# Editing a minibinder against phytochrome-like protein cph2

The starting design is a 63-residue minibinder that lays its first strand alongside a strand of its target, the phytochrome-like protein cph2 from Acetobacterium. All structures and outcomes here come from computation, not experiment.

Target: MSKFCVPPDDAFANEDVSKRYGCVTDIPTPIGNRQEFDSMLVEAINKAKTTVRYLSILLIKFNTLEKPTRCQEQLSNTDCHRRIATILNKTLKRSGDLVTQWDDCTFACILSDTDPAGAAEMAEKFRRKILNTAFFHATTPQICYYTVSIGVVTAILTDDISYEILIKKVTQALSAADAMGQNQIVININ

Starting binder: MSSSYYIVIRDADPLNKDARLVLILDEDGKLLDKVLLAKNGKIVSYLSDDSTAREIIEKVLKI

Structure prediction before any mutation:
């Protein structure tokens, strides 16, 4: 009897063939990479300095909520990465905001003109959206859920704030969120 | 003086997704305060007696 049960699905290409194609995919990633993040962050910092506006950075690391090995195999698949990237990108509404790949399991986000309260609200939207999204196995009625650990830093930029300091602080915040049990948001306030 | 803090936001109860637990930690990870937030973002209760840390949470999160 169909209810609110999440149907089986292979949205992240969890078939054996999909695992073979994990390094190669037909579907392009809708977001940029770490190099694009670095370029856009430098630009955002320079713009924020001249306008004396808030700038927020998020690092978003996803983890499996369950133990099944099939869900773990999907984490290493580029289609899983792409599905998550699509969810994050669609949650952003403003043209001045950006999400990119950071590393295999981590995404980065730049929120322009966004104070800590706004950044926390967006981070919570990301966290809830991912937690409530079912990821489906291609060949079984098995479903999987993921969580995100999110590190946040916000700056109102002065000559004392640098790219390196912001990255260090947001990375520390993410590491804390991950170490303290995952599925939570940590904001580094200074 | 100028100090780093961490503000942690997590579910208050895995079964109750309408409430959030907010913690304030010092830079060493020591708990300074806890705040329970309702679904609408308003404070339901303070879980510790440290009102100074509470004021920081309210100011930073605009609660």
């Amino acid at each position: 009897m169909s209810k609110f049960c999440v149907p089986p699905d292979d949205a992240f290409a969890n078939e054996d063939v999909s695992k073979r194609y994990g390094c190669v995919t037909d579907i392009p990633t809708p977001i940029g990479n770490r190099q694009e993040f670095d370029s856009m962050l430098v630009e955002a910092i320079n713009k924020a300095k001249t306008t004396v506006r808030y700038l927020s950075i998020l690092l978003i690391k996803f983890n499996t909520l369950e133990k099944p090995t099939r869900c773990q195999e999907q984490l290493s698949n580029t289609d899983c990465h792409r599905r998550i990237a699509t969810i994050l990108n669609k949650t952003l509404k403003r043209s001045g905001d950006l999400v990119t790949q950071w590393d295999d399991c981590t995404f980065a986000c730049i929120l322009s003109d966004t104070d800590p309260a706004g950044a926390a609200e967006m981070a919570e939207k990301f966290r809830r959206k991912i937690l409530n999204t079912a990821f489906f196995h291609a060949t079984t009625p098995q479903i999987c859920y993921y969580t995100v650990s999110i590190g946040v830093v916000t700056a109102i930029l002065t000559d004392d704030i640098s790219y390196e300091i912001l990255i260090k602080k947001v990375t520390q915040a993410l590491s804390a969120a991950d170490a303290m049990g995952q599925n939570q948001i940590v904001i580094n306030i200074n | 003086m100028s100090s780093s803090y961490y503000i942690v936001i997590r579910d208050a109860d895995p079964l109750n997704k309408d409430a959030r637990l907010v913690l304030i930690l010092d830079e060493d990870g020591k708990l300074l305060d806890k705040v329970l937030l309702a679904k609408n973002g308003k404070i339901v209760s303070y879980l510790s007696d440290d009102s100074t840390a509470r004021e920081i949470i309210e100011k930073v999160l605009k609660i």

Binder residues Tyr5, Ile7 and Ile9 form backbone hydrogen bonds with the target's Ile189, Ile187 and Ile185. Nearby, the binder's Asp11 and Arg20 make salt bridges with Arg127 and Glu124 on a target helix.

Each mutant is compared with the baseline, the best design so far. Edited residues are always the binder's, and residues numbered above 100 are the target's.

## Arg10 to Asp, Leu25 to Glu

Arg10, on the first strand, hydrogen-bonds to Gln184; Leu25, on the second, packs against Met180. Would two acids here be a step backward?

Prediction: Yes, binding worsens sharply. No reliable pose emerges. Aspartate may be too short for Gln184, and glutamate suits a greasy methionine poorly.

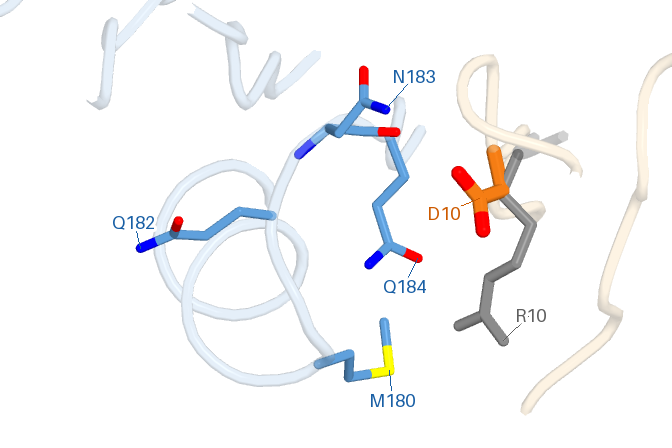
Arg10 to Asp, overlaid on the earlier pose near Gln184, with the old side chain gray, the new orange and target residues blue. Each close-up shows one of several predicted models, with close polar atoms joined by dashes; the text counts only contacts that most of the models share.

## Val8 to Leu, Lys17 to Arg

Val8 rests on Met180 and Val186, while the loop residue Lys17 bonds to Arg128 through its backbone. Are these edits worth making?

Prediction: Not for binding; little change is expected. Leu8 adds Gln184, and Arg17 reaches Leu131 and Asn132, but Arg10 loses Gln184, perhaps cancelling the gains.

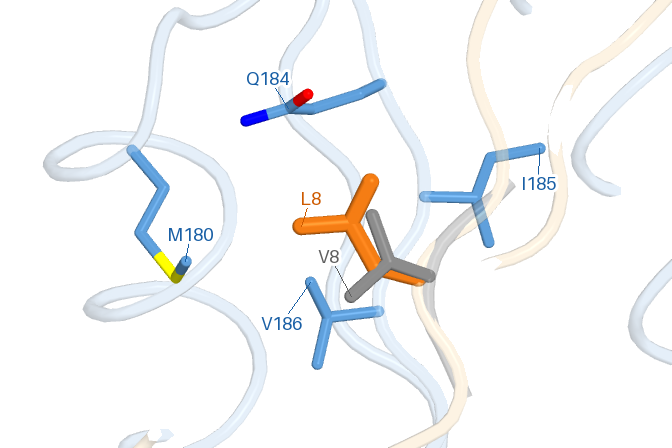
Val8 to Leu beside Met180, Gln184 and Val186.

## Tyr5 to Val, Ile7 to Trp, Leu61 to Ile

Tyr5 packs on Ile189, Ile7 on Ile187 and Ile189, and the helix residue Leu61 only grazes the target. Are these edits likely to hurt?

Prediction: Yes, badly. Trp7 reaches Pro116, but Val5 stops packing on Ile189, Ile61 drifts away and Lys62 loses its salt bridge to Asp115. Tryptophan's bulk may disturb the fit.

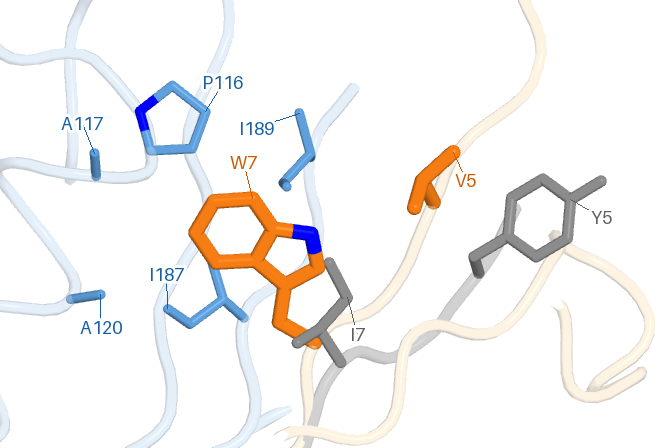
Ile7 to Trp and Tyr5 to Val near Pro116, Ile187 and Ile189.

## Ile7 to Val, Lys17 to Gln

Ile7 lies against two target isoleucines, and Lys17 holds Arg128 by its backbone alone. Suppose this mutant is claimed to bind better: do you agree?

Prediction: Agree, it binds better. Val7 keeps Ile187, while Gln17 packs on Leu131 and adds hydrogen bonds to Arg128 and Asn132. A neutral amide plausibly suits Arg128 better than a positive lysine, though either edit could be responsible. Both enter the baseline.

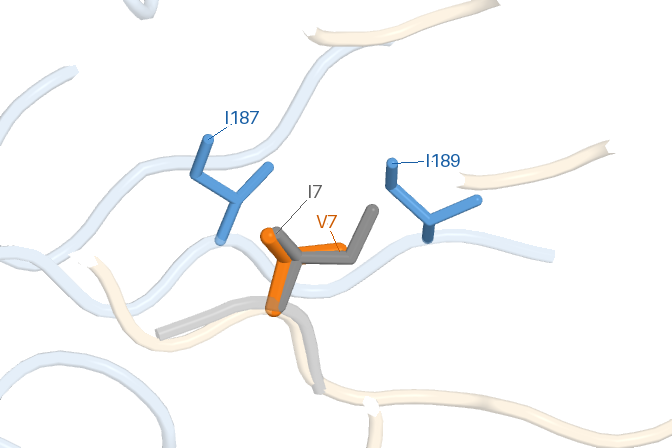
Ile7 to Val beside Ile187 and Ile189.

## Tyr5 to Ile, Arg10 to Asn, Arg20 to Glu

Tyr5 pairs with Ile189, Arg10 bonds to Gln184, and Arg20, on the second strand, now sits near the like-charged Arg128. How does the favorability of binding change?

Prediction: It drops steeply. The model cannot place the binder with confidence. Glu20 might complement Arg128 but could repel Glu124, and the other edits cloud the cause.

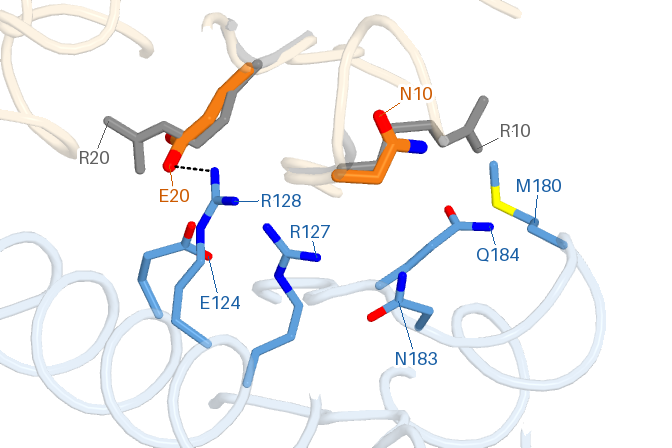
Arg10 to Asn and Arg20 to Glu near Gln184, Glu124 and Arg128.

## Ser4 to Gln, Tyr5 to Arg, Lys59 to Ala

Ser4, in a loop, hydrogen-bonds to Asn190. Tyr5 and the helix residue Lys59 make backbone bonds to Ile189 and Ala117. If your budget covers only improvements, does this mutant qualify?

Prediction: It doesn't; binding falls a long way. Gln4 switches to Asn188, Ala59 merely brushes Ala117, and Gln17 loses Leu131 and Asn132. Arg5 keeps its backbone bond, but its charge may be unwelcome beside Ile189.

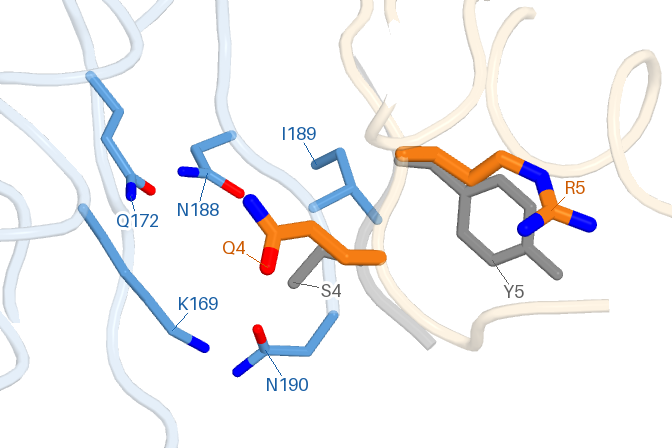
Ser4 to Gln and Tyr5 to Arg near Asn188, Ile189 and Asn190.

## Tyr6 to Thr, Ile63 to Val

Tyr6 covers Val186 and Asn188; the terminal Ile63 has no lasting contact. Would shrinking both be a step backward?

Prediction: No, more like standing still. Thr6 only skims the target and Val63 stays free. New packing on Ile189 by the binder's Ile56 and Val60 may compensate.

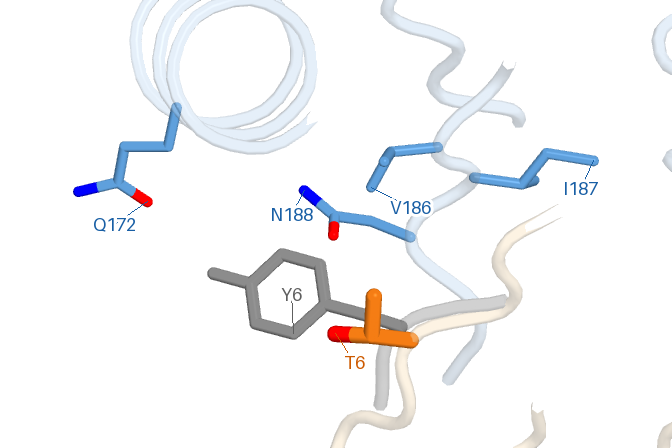
Tyr6 to Thr beside Val186 and Asn188.

## Ile9 to Asp, Arg20 to Ser, Lys62 to Arg

Ile9 pairs with Ile185, Arg20 neighbors Arg128, and Lys62, in the tail, forms a salt bridge with Asp115. Is this combination worth trying?

Prediction: Probably not; binding falls heavily. No dependable pose is found. Asp9 is a suspect, since aspartate favors strands poorly and would put charge beside a hydrophobic residue.

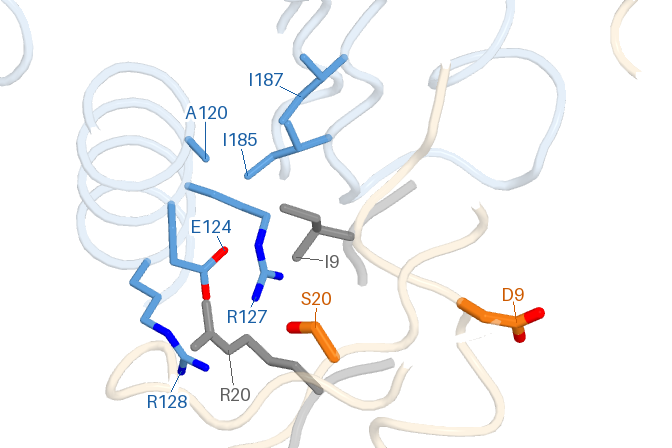
Ile9 to Asp and Arg20 to Ser, overlaid on the earlier pose near Ile185, Glu124 and Arg128.

## Met1 to His, Ser3 to Pro, Tyr5 to Leu

Met1 is free, Ser3 grazes Ile189 and Asn190, and Tyr5 pairs with Ile189. Could these edits hurt the interaction?

Prediction: Yes, they likely do. The edited positions keep their contacts, leaving the decline largely unexplained, although Gln17 slips off Leu131.

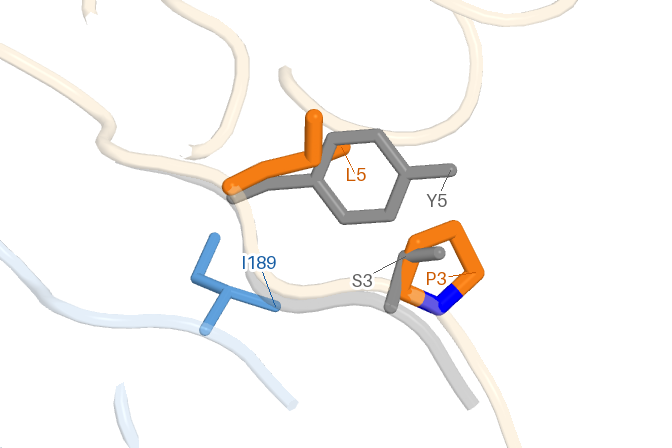
Tyr5 to Leu and Ser3 to Pro beside Ile189.

## Tyr5 to Leu, Tyr6 to Asn, Arg20 to Lys

The tyrosines lie along Val186, Asn188 and Ile189, with Arg20 near Arg128. Would you agree that this mutant beats the baseline?

Prediction: Disagree; it binds far worse. Asn6 bonds to Asn188 and Lys20 bridges to Glu124, but Lys20 also nears Arg127 and Arg128. That repulsion, or losing both aromatic rings, may outweigh the new bonds.

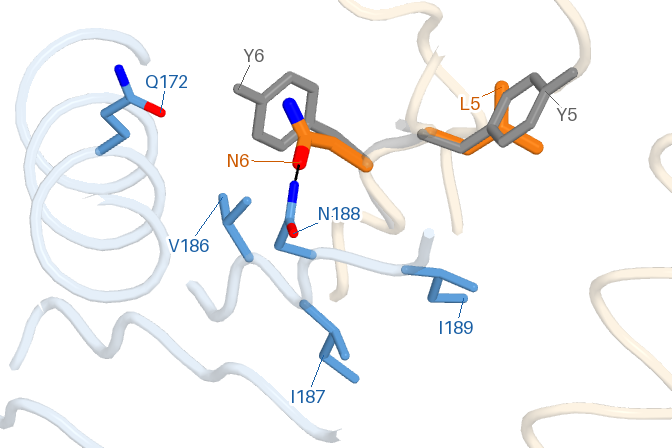
Tyr6 to Asn and Tyr5 to Leu near Val186, Asn188 and Ile189.

## Arg20 to Lys, Lys62 to Ser

Arg20 sits by Arg128, while Lys62 bridges to Asp115 and packs on Ala117. What happens to the favorability of binding?

Prediction: It goes down. Lys20 again meets Glu124 and both target arginines. Ser62, short and neutral, gives up the Asp115 salt bridge, a plausible cost.

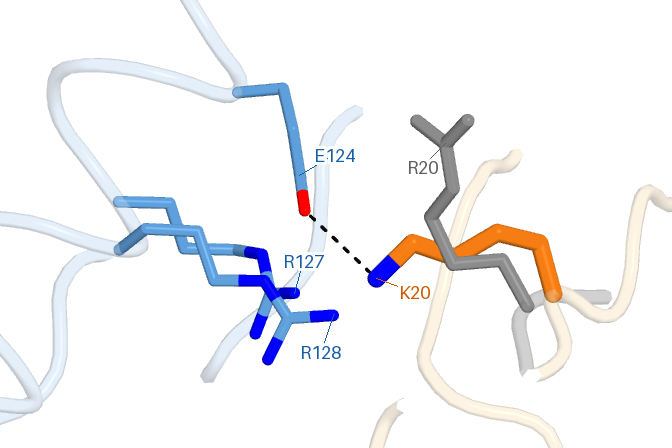
Arg20 to Lys among Glu124, Arg127 and Arg128.

## Gln17 to Ser, Lys59 to Phe

Gln17 touches Arg128, Leu131 and Asn132; Lys59 makes a backbone bond to Ala117. Does this pair earn a place in a budget reserved for gains?

Prediction: It doesn't; binding declines. Phe59 packs on the target's Tyr54 and Pro116, but Ser17 keeps only Arg128, probably being too short for the rest.

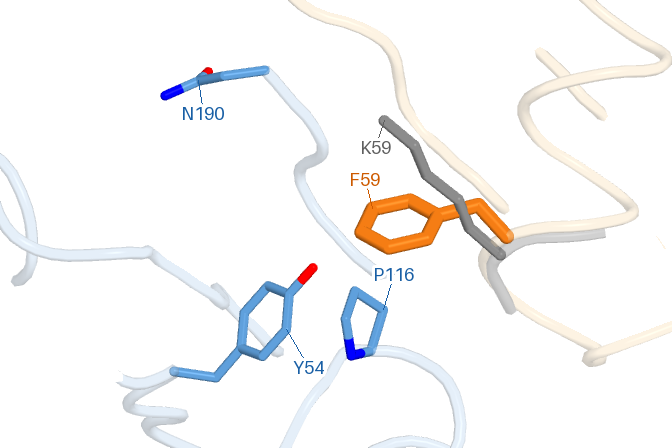
Lys59 to Phe near the target's Tyr54 and Pro116.

## Asp11 to Glu, Val60 to Ile

Asp11 bridges to Arg127, and the helix residue Val60 lightly touches the patch around Pro116 and Ile189. Would lengthening both be a step backward?

Prediction: Yes, a large one. Glu11 keeps the bridge and Ile60 packs on Pro116 and Ile189, so the contacts offer little explanation. Lys59 does lose Ala117, perhaps because the helix shifts.

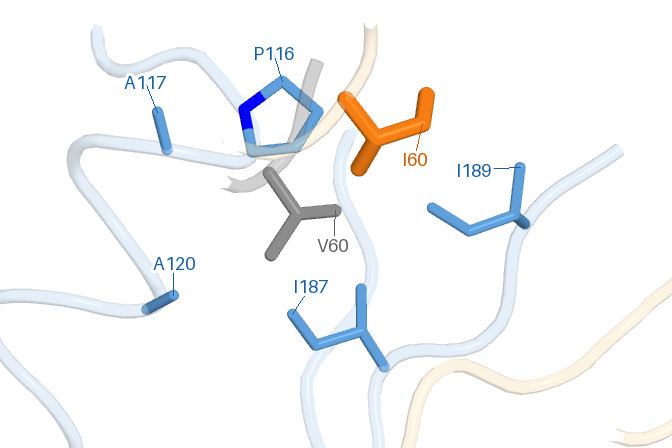
Val60 to Ile near Pro116 and Ile189.

## Val8 to Ile, Arg10 to Asn

Val8 packs on Met180 and Val186, and Arg10 bonds to Gln184. Are these edits worthwhile?

Prediction: Probably not; a large loss is expected. Ile8 keeps both partners, while Asn10 touches Gln184 without the hydrogen bond. Since leucine was tolerated at position 8, losing arginine is the likelier cause.

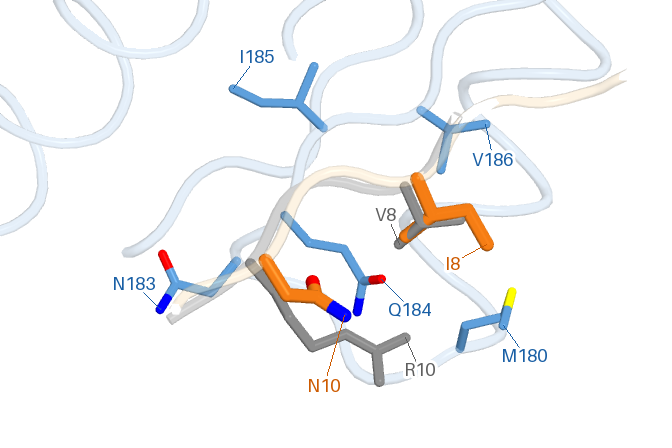
Val8 to Ile and Arg10 to Asn near Met180, Gln184 and Val186.

## Tyr5 to Leu, Ile9 to Tyr

Both residues make backbone bonds, to Ile189 and Ile185 respectively. Is this pair likely to harm the interaction?

Prediction: Yes, severely. Both bonds survive, and Tyr9 packs on Ala120, Ile185 and Ile187. Its ring may crowd that space, though Leu5 also appears in earlier losses.

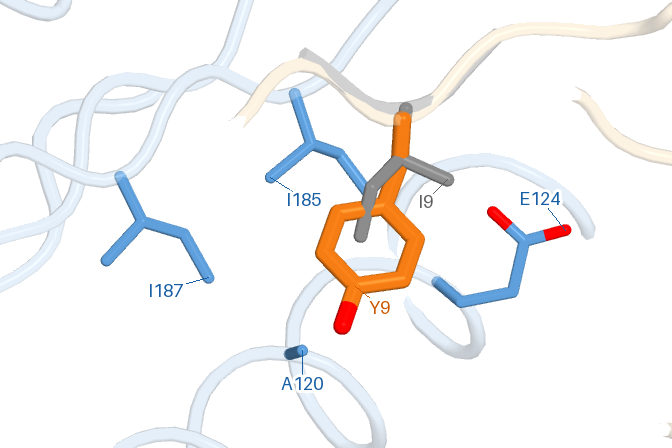
Ile9 to Tyr near Ala120, Ile185 and Ile187.

## Ser4 to Asp, Tyr6 to Phe

Ser4 bonds to Asn190, and Tyr6 lies over Val186 and Asn188. Do you accept the claim that this mutant binds better?

Prediction: No; it is about equal. Phe6 packs as tyrosine did, suggesting the hydroxyl is dispensable. Asp4 keeps Asn190 and adds a salt bridge to Lys169, perhaps too exposed to matter.

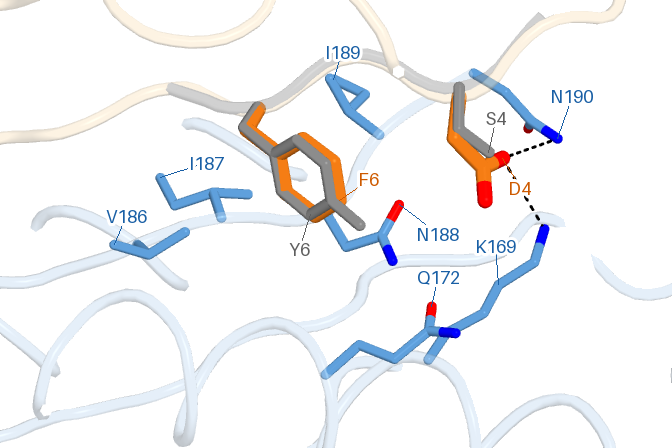
Ser4 to Asp and Tyr6 to Phe near Lys169, Val186, Asn188 and Asn190.

## Leu21 to Asp, Lys59 to Arg, Ile63 to Val

Leu21, on the second strand, and Ile63 make no stable target contact, while Lys59 bonds to Ala117. How is the favorability of binding affected?

Prediction: It goes up. Arg59 packs on Ile189 and hydrogen-bonds to the backbone of Asn190, making it the likeliest contributor, though Asp21 and Val63 could act indirectly. Arg10 loses its hydrogen bond but stays against Gln184. All three edits are kept.

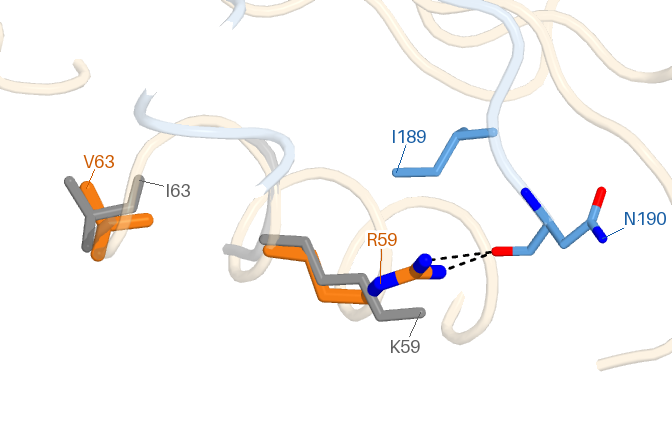
Lys59 to Arg and Ile63 to Val, shown with Ile189 and Asn190.

## What this target wants

The best design carries Val7, Gln17, Asp21, Arg59 and Val63, and is predicted to bind far better than the start, with a confidently modelled interface.

Final binder: MSSSYYVVIRDADPLNQDARDVLILDEDGKLLDKVLLAKNGKIVSYLSDDSTAREIIERVLKV

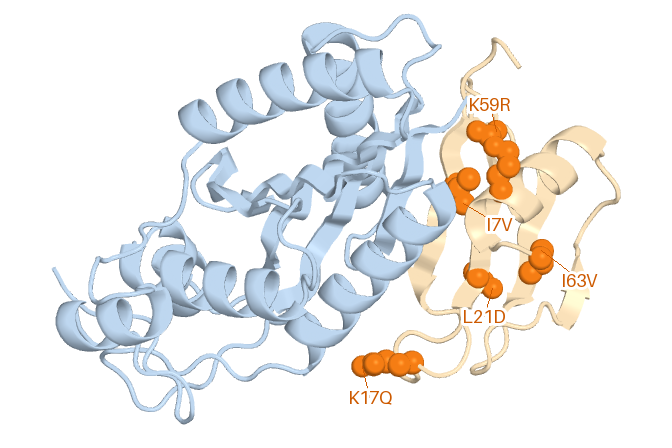
The final complex, with the target pale blue, the binder pale orange and changed side chains as orange spheres.

The predictions favor a binder strand paired with the target's Ile185 to Ile189, with compact hydrophobic side chains at positions 7, 8 and 9. On the binder, they also favor Gln17 against Arg128 and Leu131, Arg59 reaching Ile189 and Asn190, and salt bridges from Asp11 to Arg127, Arg20 to Glu124 and Lys62 to Asp115.

Keep the binder's Tyr5, Arg10 and Arg20: every mutant replacing one is predicted to bind worse, although none was changed alone. Positions 4, 6 and 63 look more forgiving. The predictions argue against large rings at 7 or 9, acids at 9 or 10, and assuming that an added contact means tighter binding.